The target is the bacterial mycothiol-dependent maleylpyruvate isomerase metal-binding domain-containing protein.

Target sequence: MDSDAIWHHIDTERAALADILETLPDDAWRVPSLCDAWTVRDVAAHLCFAQAGIRDILRPALRSGLRYNATIRTSAIDSPLTHPEIIATLRGFAGSRRTAVGVTEREALLDTLIHTQDICVPLDIDHRAPTDAAVAALERVIWWSRRMPLGPRLRHLHLVATDADWEWGSGRRVEGTVQWLLLAAAGRSVAHQHLRGDVRALA

Starting antibody Fv, with its heavy chain (HC) and light chain (LC) each numbered sequentially: VH: QVQLVQSGAEVKKPGASVKVSCKAFGYTFTGFKIHWVRQAPGQGLEWVGWINRLIGQTKYAQKFQGRVTMTRDTSISTAYMELSRLRSDDTAVYYCARGPSPGLRNSLAVWGQGTMVTVSS VL: DIQMTQSPSSVSASVGDRVTIACRASQDIDFELNWYQQRPGKAPQLLIYAADNLESGVPSRFSGSGSGTDFTLTINSLQPEDFATYYCQQADSADPTFGGGTKLEIK

The two are predicted to dock like this:
Amino acid sequence: MDSDAIWHHIDTERAALADILETLPDDAWRVPSLCDAWTVRDVAAHLCFAQAGIRDILRPALRSGLRYNATIRTSAIDSPLTHPEIIATLRGFAGSRRTAVGVTEREALLDTLIHTQDICVPLDIDHRAPTDAAVAALERVIWWSRRMPLGPRLRHLHLVATDADWEWGSGRRVEGTVQWLLLAAAGRSVAHQHLRGDVRALA
Amino acid sequence: QVQLVQSGAEVKKPGASVKVSCKAFGYTFTGFKIHWVRQAPGQGLEWVGWINRLIGQTKYAQKFQGRVTMTRDTSISTAYMELSRLRSDDTAVYYCARGPSPGLRNSLAVWGQGTMVTVSS
Amino acid sequence: DIQMTQSPSSVSASVGDRVTIACRASQDIDFELNWYQQRPGKAPQLLIYAADNLESGVPSRFSGSGSGTDFTLTINSLQPEDFATYYCQQADSADPTFGGGTKLEIK
């Protein structure tokens, strides 16, 4: 997938998320997200600031005495942005290719796609990214899993998409839609109930 | 613990409408789709529809399109189902139920006690 | 809509027996099948989700199996409290549908 296609998907997903957030009553913003200790509001606010490194995306359980990410979590929680300001900021990114230092468009894609689901899944909102965008994000998460000790260990798994002609790896078979495979590979254990095969290998 | 408590039994004449309420107690930030399922006397379970009580999105079974309206009042954690132009074959117990959370599954883990709606002339 | 067919419509069994109940979908629903128990005068209760996952608090004598179009609920060592009607439900489409039910009567 080339750079123009990636940024098109990012722009489209940011717009879709802004539309969803605009529909939410204020108390929905306080619902816990799939990111440990972060609310829906905190995840949305995080997407408005300079992106944290891949560790924040792939380590949803941050309360375990690992102070490495404490500053980033505190910044999202303490953000001064109101709900309308968060929405306006996300819409204002349209056409921008700005990323944080050390962050490529592939990280921006996976960050946007995964965190949109960190909001939608707890709210029972069935939002689906295009399958090719989800595949690109999943491939990048896998690329990181082989280079960093982040998220579940994937190296002994055979991941098989049910909604695309895509598979990866060998070993214990895990299958489902690309979007649920993406969330599982990114350490979101709620995805396990939507997958079939040796799902316990994702622990 | 989450409980769903429904309004009391109703007796209606054909052609009338009925509005059944479902109030969540012990509510957490989970389980936002509220499903409605009915059961005629001696019969099986029939899905009527769902409402996402946060955003107001609804889905209705094709059989009930045009006769059912689902609404909510987020300030009192209550969902409503209104069925219009009642017929005698609408006589049933009407249940509200919610799915598990988090997770977008259409399994119904928590059920209300049911509301008997009787349609007779 | 996906049609769900249960068999048998009723079954009589004794305490301690093993009982199986079948459910067939009109199309492939993968593993998206749930089982419910409804005791007389009570609301249904979820027993099994995603074909073979036991809901929290459900006794281990209940088990589910199957995928695609054919599914089975099994009750091992039947107990007096298992007298109820059992329903399957597909969760694959946006419009969930239920089977016709199986009434389990204890001799």

Every structure and binding outcome here comes from prediction, not measurement.

HC F32 rests against target P122 and L123 and makes a backbone hydrogen bond to D124, while LC D30 forms a salt bridge with target R196. Is binding lost with HC F32L/LC D30F?

No, predicted binding is about the same, and the starting antibody remains the working design. The pose shifts: the leucine meets target L123 and D124, the new phenylalanine lies against target T162, E175 and G176, and HC K33 gains a salt bridge with target D126. These gains may offset the lost polar contacts.

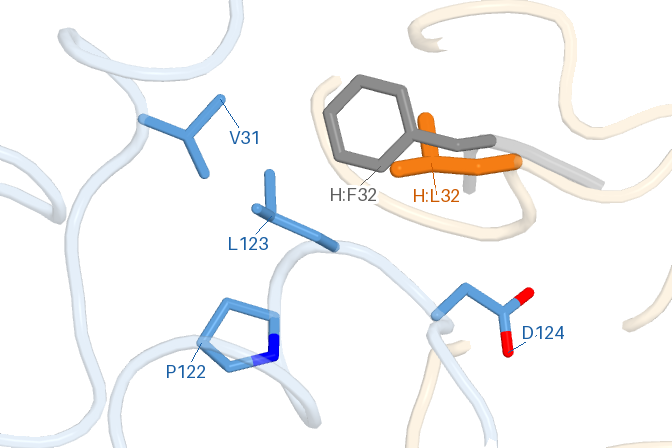
HC F32L near target V31, P122, L123 and D124, with the old side chain gray, the new one orange and target residues blue. Only one of the repeated predictions is pictured each time, with dashes for its possible hydrogen bonds; some don't hold up in repeat predictions, and the text doesn't count them.

HC I55 makes a hydrophobic contact with target I125. What's the verdict on HC I55S?

Unfavourable, with much weaker predicted binding. Serine only grazes target T23, HC L54 loses target L123, and HC G103 loses its hydrogen bond to target H194. A small polar side chain probably cannot replace isoleucine's nonpolar fit against target I125.

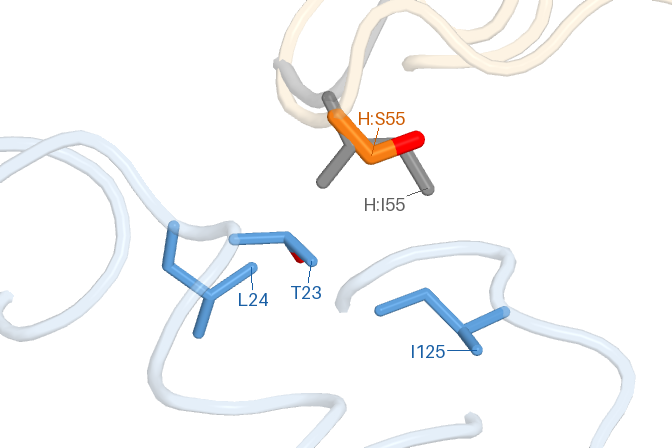
HC I55S with target T23, L24 and I125.

HC G103, in CDR-H3, hydrogen-bonds through its backbone to target H194. Answer with up, down or flat: how does the HC G103L variant affect binding?

Down, in the prediction. Leucine reaches target V190 and Q193, and the backbone bond moves to Q193, but neighbouring HC L104 loses target D124 and W180. Glycine may allow a loop shape that a bulky side chain disturbs.

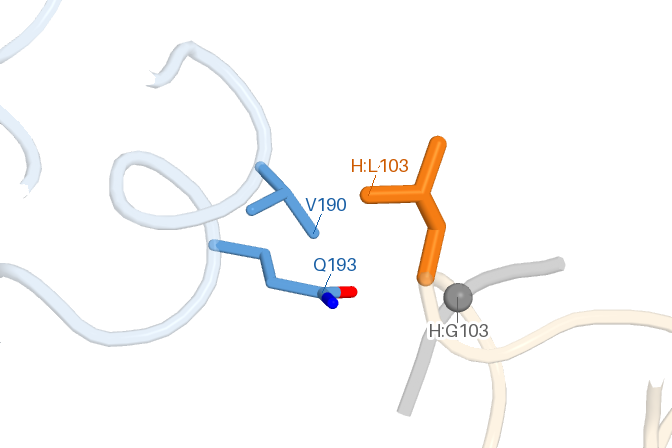
HC G103L with target V190 and Q193, the old binder overlaid on the new pose.

Back in CDR-H2, HC I55 still sits against target I125. Is binding lost with HC I55Q?

Yes, predicted binding declines sharply. The variant cannot be placed reliably on the target, so there are no new contacts to interpret. Since both serine and the longer glutamine fare badly, the position seems to need hydrophobic character more than reach.

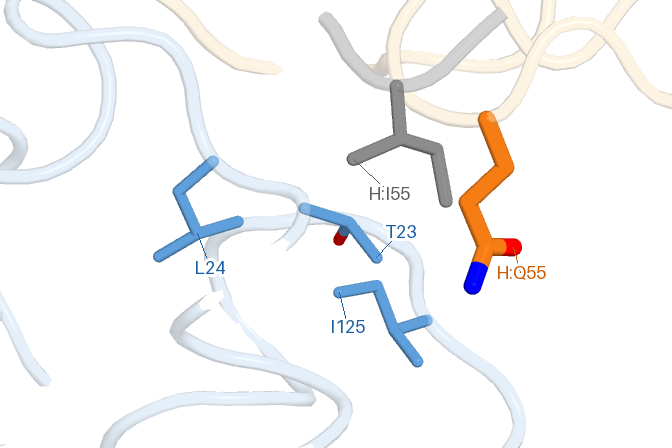
HC I55Q with target T23, L24 and I125.

HC F32 contacts target P122, L123 and D124, and HC L54 nestles among target P25, A28 and L123. What's the verdict on HC F32Y/L54I?

Neutral. Predicted binding is essentially unchanged, and neither mutation is kept. Tyrosine reproduces phenylalanine's contacts, while isoleucine retains only target A28. Both swaps preserve the general size and character of the side chain, which may be why they are tolerated.

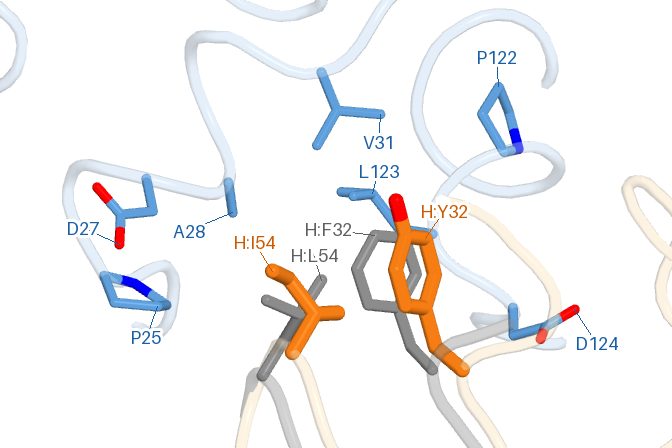
HC F32Y/L54I with target P25, A28, P122, L123 and D124.

LC D52, in CDR-L2, has no lasting contact with the target. Up, down or flat: where does LC D52E take binding?

Up, by the prediction, and this variant becomes the working design. Glutamate lies against target R196, while LC D30 gains target T162 and LC F31 gains target E175 and G176. The extra methylene probably brings the negative charge within reach of the positive arginine.

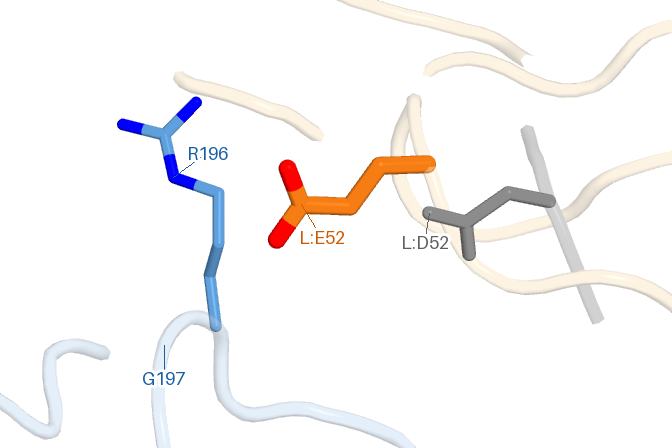
LC D52E with target R196 and G197.

In this working design, HC F32 touches target V31 and L123, with a backbone hydrogen bond to D124. Is binding lost with HC F32L alone?

No, it's preserved in the model, though the mutation is not carried forward. Leucine contacts target L123 and D124 and keeps the backbone bond. An aromatic ring appears dispensable if another sizeable hydrophobic group covers target L123.

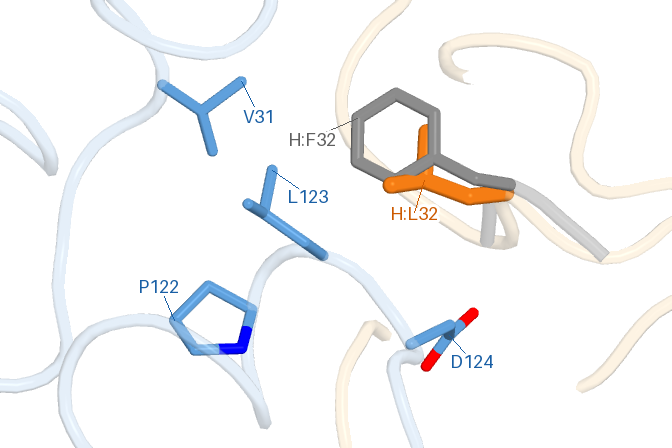
HC F32L with target V31, P122, L123 and D124.

LC D30 now leans on target T162, and LC N53 just brushes target Q193 and L195. What's the verdict on LC D30N/N53K?

Favourable: predicted binding improves, and both mutations join the working design. Asparagine keeps the contact with target T162, while lysine hydrogen-bonds to the backbone of target H192 and L195. A long side chain ending in an amine suits exposed carbonyl oxygens, which offers a plausible explanation, but neither mutation is tested alone.

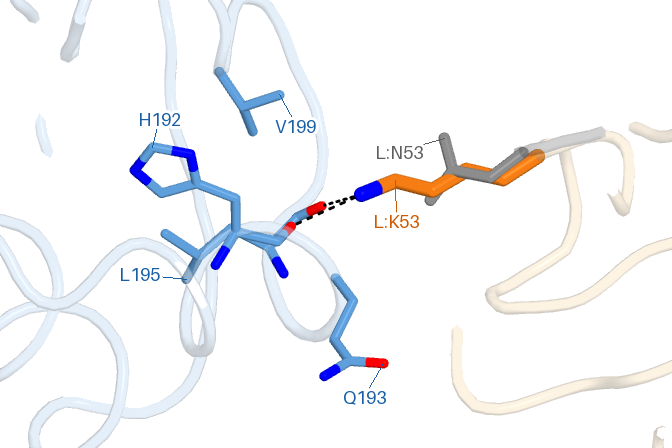
LC N53K with target H192, Q193, L195 and V199.

HC G31, in CDR-H1, makes only glancing contact with target D124. Does the HC G31S variant send binding up or down, or leave it flat?

Down, as computed. Serine gains a hydrogen bond to target D124, and LC N30 gains one to target T162, so the contacts do not explain the decline. An added hydrogen bond need not make a better design.

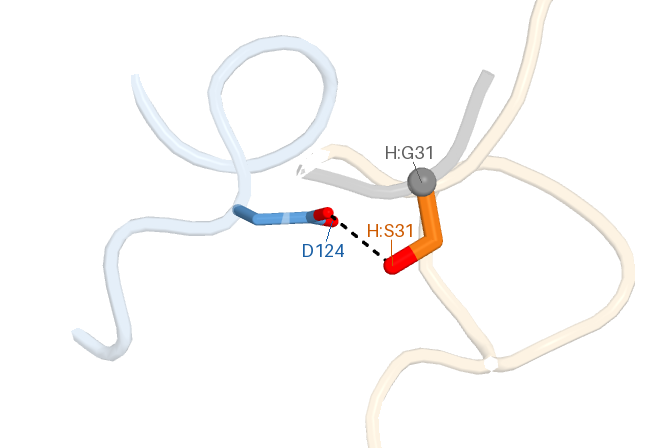
HC G31S with target D124.

In CDR-H3, HC S101 skims target Q193, and HC A109 has no consistent target partner. Is binding lost with HC S101R/A109G?

No, the prediction is a gain, and the working design takes both. Arginine hydrogen-bonds to target Q193, and HC L104 leaves target V121, D124 and I125 for Q193 as well. Arginine's reach may anchor the loop, and glycine may help it settle without touching the target, but their effects cannot be separated here.

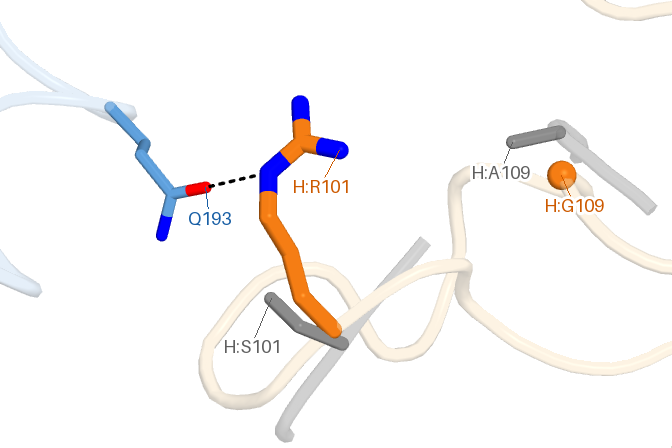
HC S101R/A109G with target Q193.

HC K33 lies against target D124 and makes a backbone hydrogen bond to it, while HC L104 now rests on target Q193. What's the verdict on HC K33N/L104H?

Strongly unfavourable, with far weaker modelled binding. Asparagine scarcely reaches target D124, and histidine meets target V190 and Q193. The pose shifts, and HC F32 loses target V31, P122 and L123. That hydrophobic loss may outweigh a new salt bridge between HC R53 and target D124, and either mutation could be responsible.

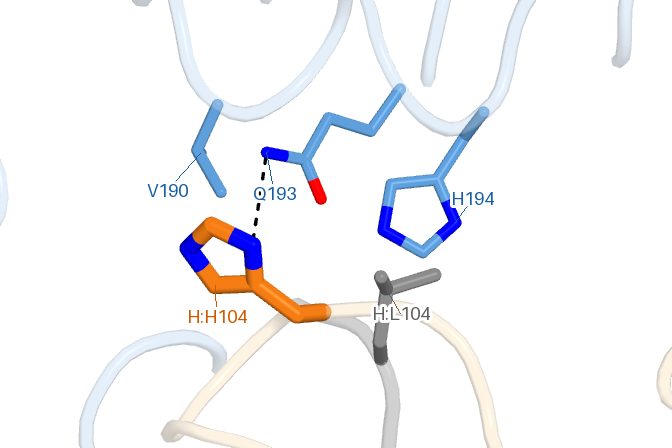
HC L104H with target V190, Q193 and H194.

HC F32 covers target V31, P122 and L123 and bonds through its backbone to D124, while HC R101 hydrogen-bonds to target Q193. Answer with up, down or flat: how does HC F32P/R101G affect binding?

Down, according to the model. Proline touches only target D124, without the hydrogen bond, and glycine makes no stable contact. Proline lacks both a large side chain and a backbone NH, and glycine has nothing to reach with, so both may contribute.

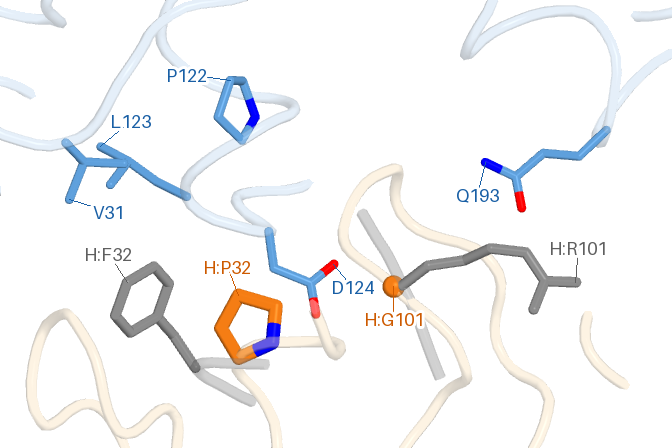
HC F32P/R101G with target V31, P122, L123, D124 and Q193.

LC N30 hydrogen-bonds to target T162, and the framework residue LC Y49 sits against target Q193. Is binding lost with LC N30D/Y49N?

Yes, predicted binding falls steeply. Aspartate still touches target T162, without the hydrogen bond, but LC N49 has no steady partner. HC R101 and P102 also lose their hydrogen bonds to target Q193. The tyrosine ring may help hold that glutamine in place for CDR-H3, although this pair does not isolate its role.

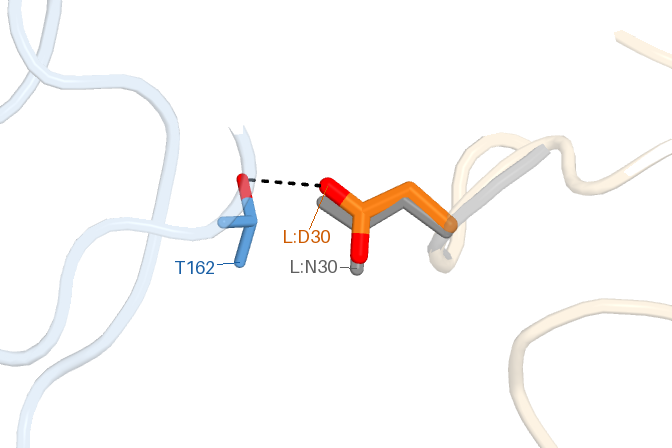
LC N30D with target T162.

HC L54 contacts target P25, A28 and L123, and LC N30 has its hydrogen bond to target T162. What's the verdict on HC L54I/LC N30D?

Neutral. Computed binding hardly moves, and the working design stands. Isoleucine keeps target P25 and A28, and aspartate hydrogen-bonds to target T162, whose hydroxyl can partner an acid or an amide. This tolerance suggests that the previous variant's loss owes more to LC Y49N.

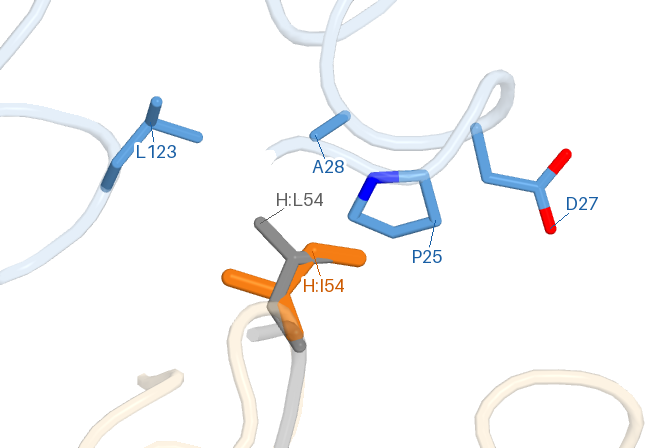
HC L54I with target P25, D27, A28 and L123.

HC R105 lies along target D124 and forms a salt bridge with D126, while LC F31 sits among target E175, H194, L195 and R196. Up, down or flat: what does HC R105H/LC F31L do to binding?

Far down, in the prediction. Histidine only brushes target Q193 and H194, and leucine retains just target R196. The shorter, mostly uncharged histidine is probably a poor partner for the target's aspartates, and leucine covers less surface than the ring, but the share of each is unknown.

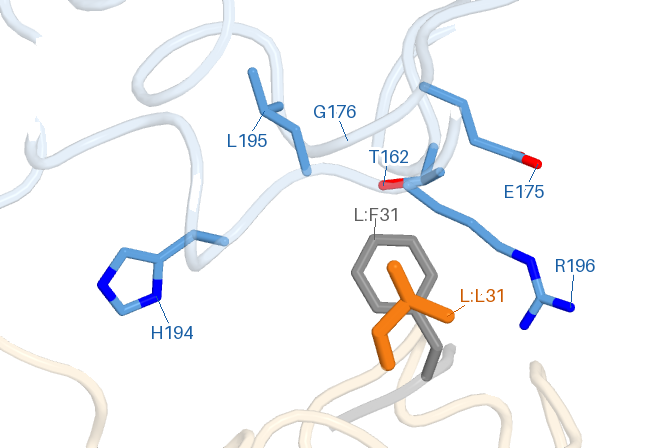
LC F31L with target E175, H194, L195 and R196.

HC L104 rests on target Q193, and LC K53 hydrogen-bonds to the backbone of target H192 and L195. Is binding lost with HC L104G/LC K53E?

Yes, predicted binding declines greatly. Glycine makes a backbone hydrogen bond to target H194, but glutamate finds no lasting contact, and HC R101 loses its bond to target Q193. A carboxylate cannot donate hydrogen bonds to carbonyls as lysine does, and glycine may loosen the loop, so either mutation could account for the drop.

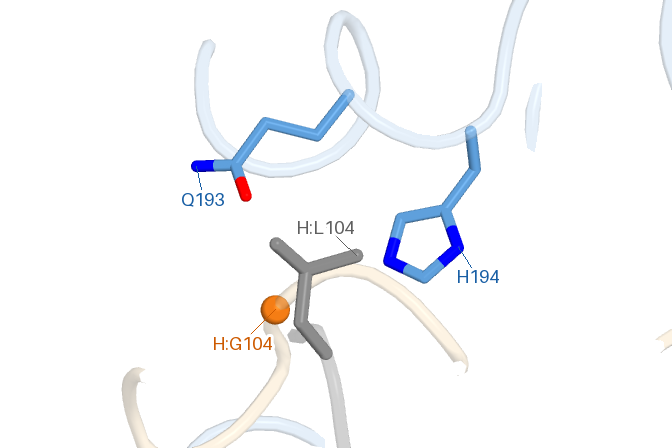
HC L104G with target Q193 and H194.

The best design overall carries HC S101R/A109G and LC D30N/D52E/N53K. It is predicted to bind far better than the starting antibody, and its interface is modelled with confidence.

Final sequence: VH: QVQLVQSGAEVKKPGASVKVSCKAFGYTFTGFKIHWVRQAPGQGLEWVGWINRLIGQTKYAQKFQGRVTMTRDTSISTAYMELSRLRSDDTAVYYCARGPRPGLRNSLGVWGQGTMVTVSS VL: DIQMTQSPSSVSASVGDRVTIACRASQDINFELNWYQQRPGKAPQLLIYAAEKLESGVPSRFSGSGSGTDFTLTINSLQPEDFATYYCQQADSADPTFGGGTKLEIK

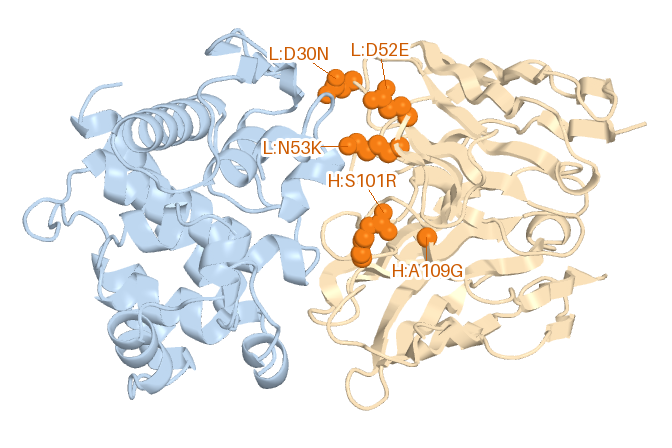
The final complex, with the target pale blue, the binder pale orange and side chains that differ from the start as orange spheres.

Around target P122 to D126, the predictions favour hydrophobic cover beside polar contacts. That means a sizeable, largely nonpolar side chain at HC 32 (F, Y or L), leucine or isoleucine at HC 54, and isoleucine at HC 55 against target I125. HC K33 and R105 engage the acidic target D124 and D126.

Along target H192 to R196, they favour long side chains with complementary chemistry: HC R101 for target Q193, LC K53 for the target backbone, and LC E52, which forms a salt bridge with target R196 in the final model. The rings of LC F31 and Y49, together with HC L104, line the same stretch, while LC 30 accepts N or D beside target T162.

The predictions argue directly against polar replacements for HC I55, serine at HC 31 and leucine at HC 103. Less directly, since these mutations come in pairs, they argue against proline at HC 32, an acid at LC 53, removing the rings at LC 31 and 49, and replacing HC K33, R101, L104 or R105.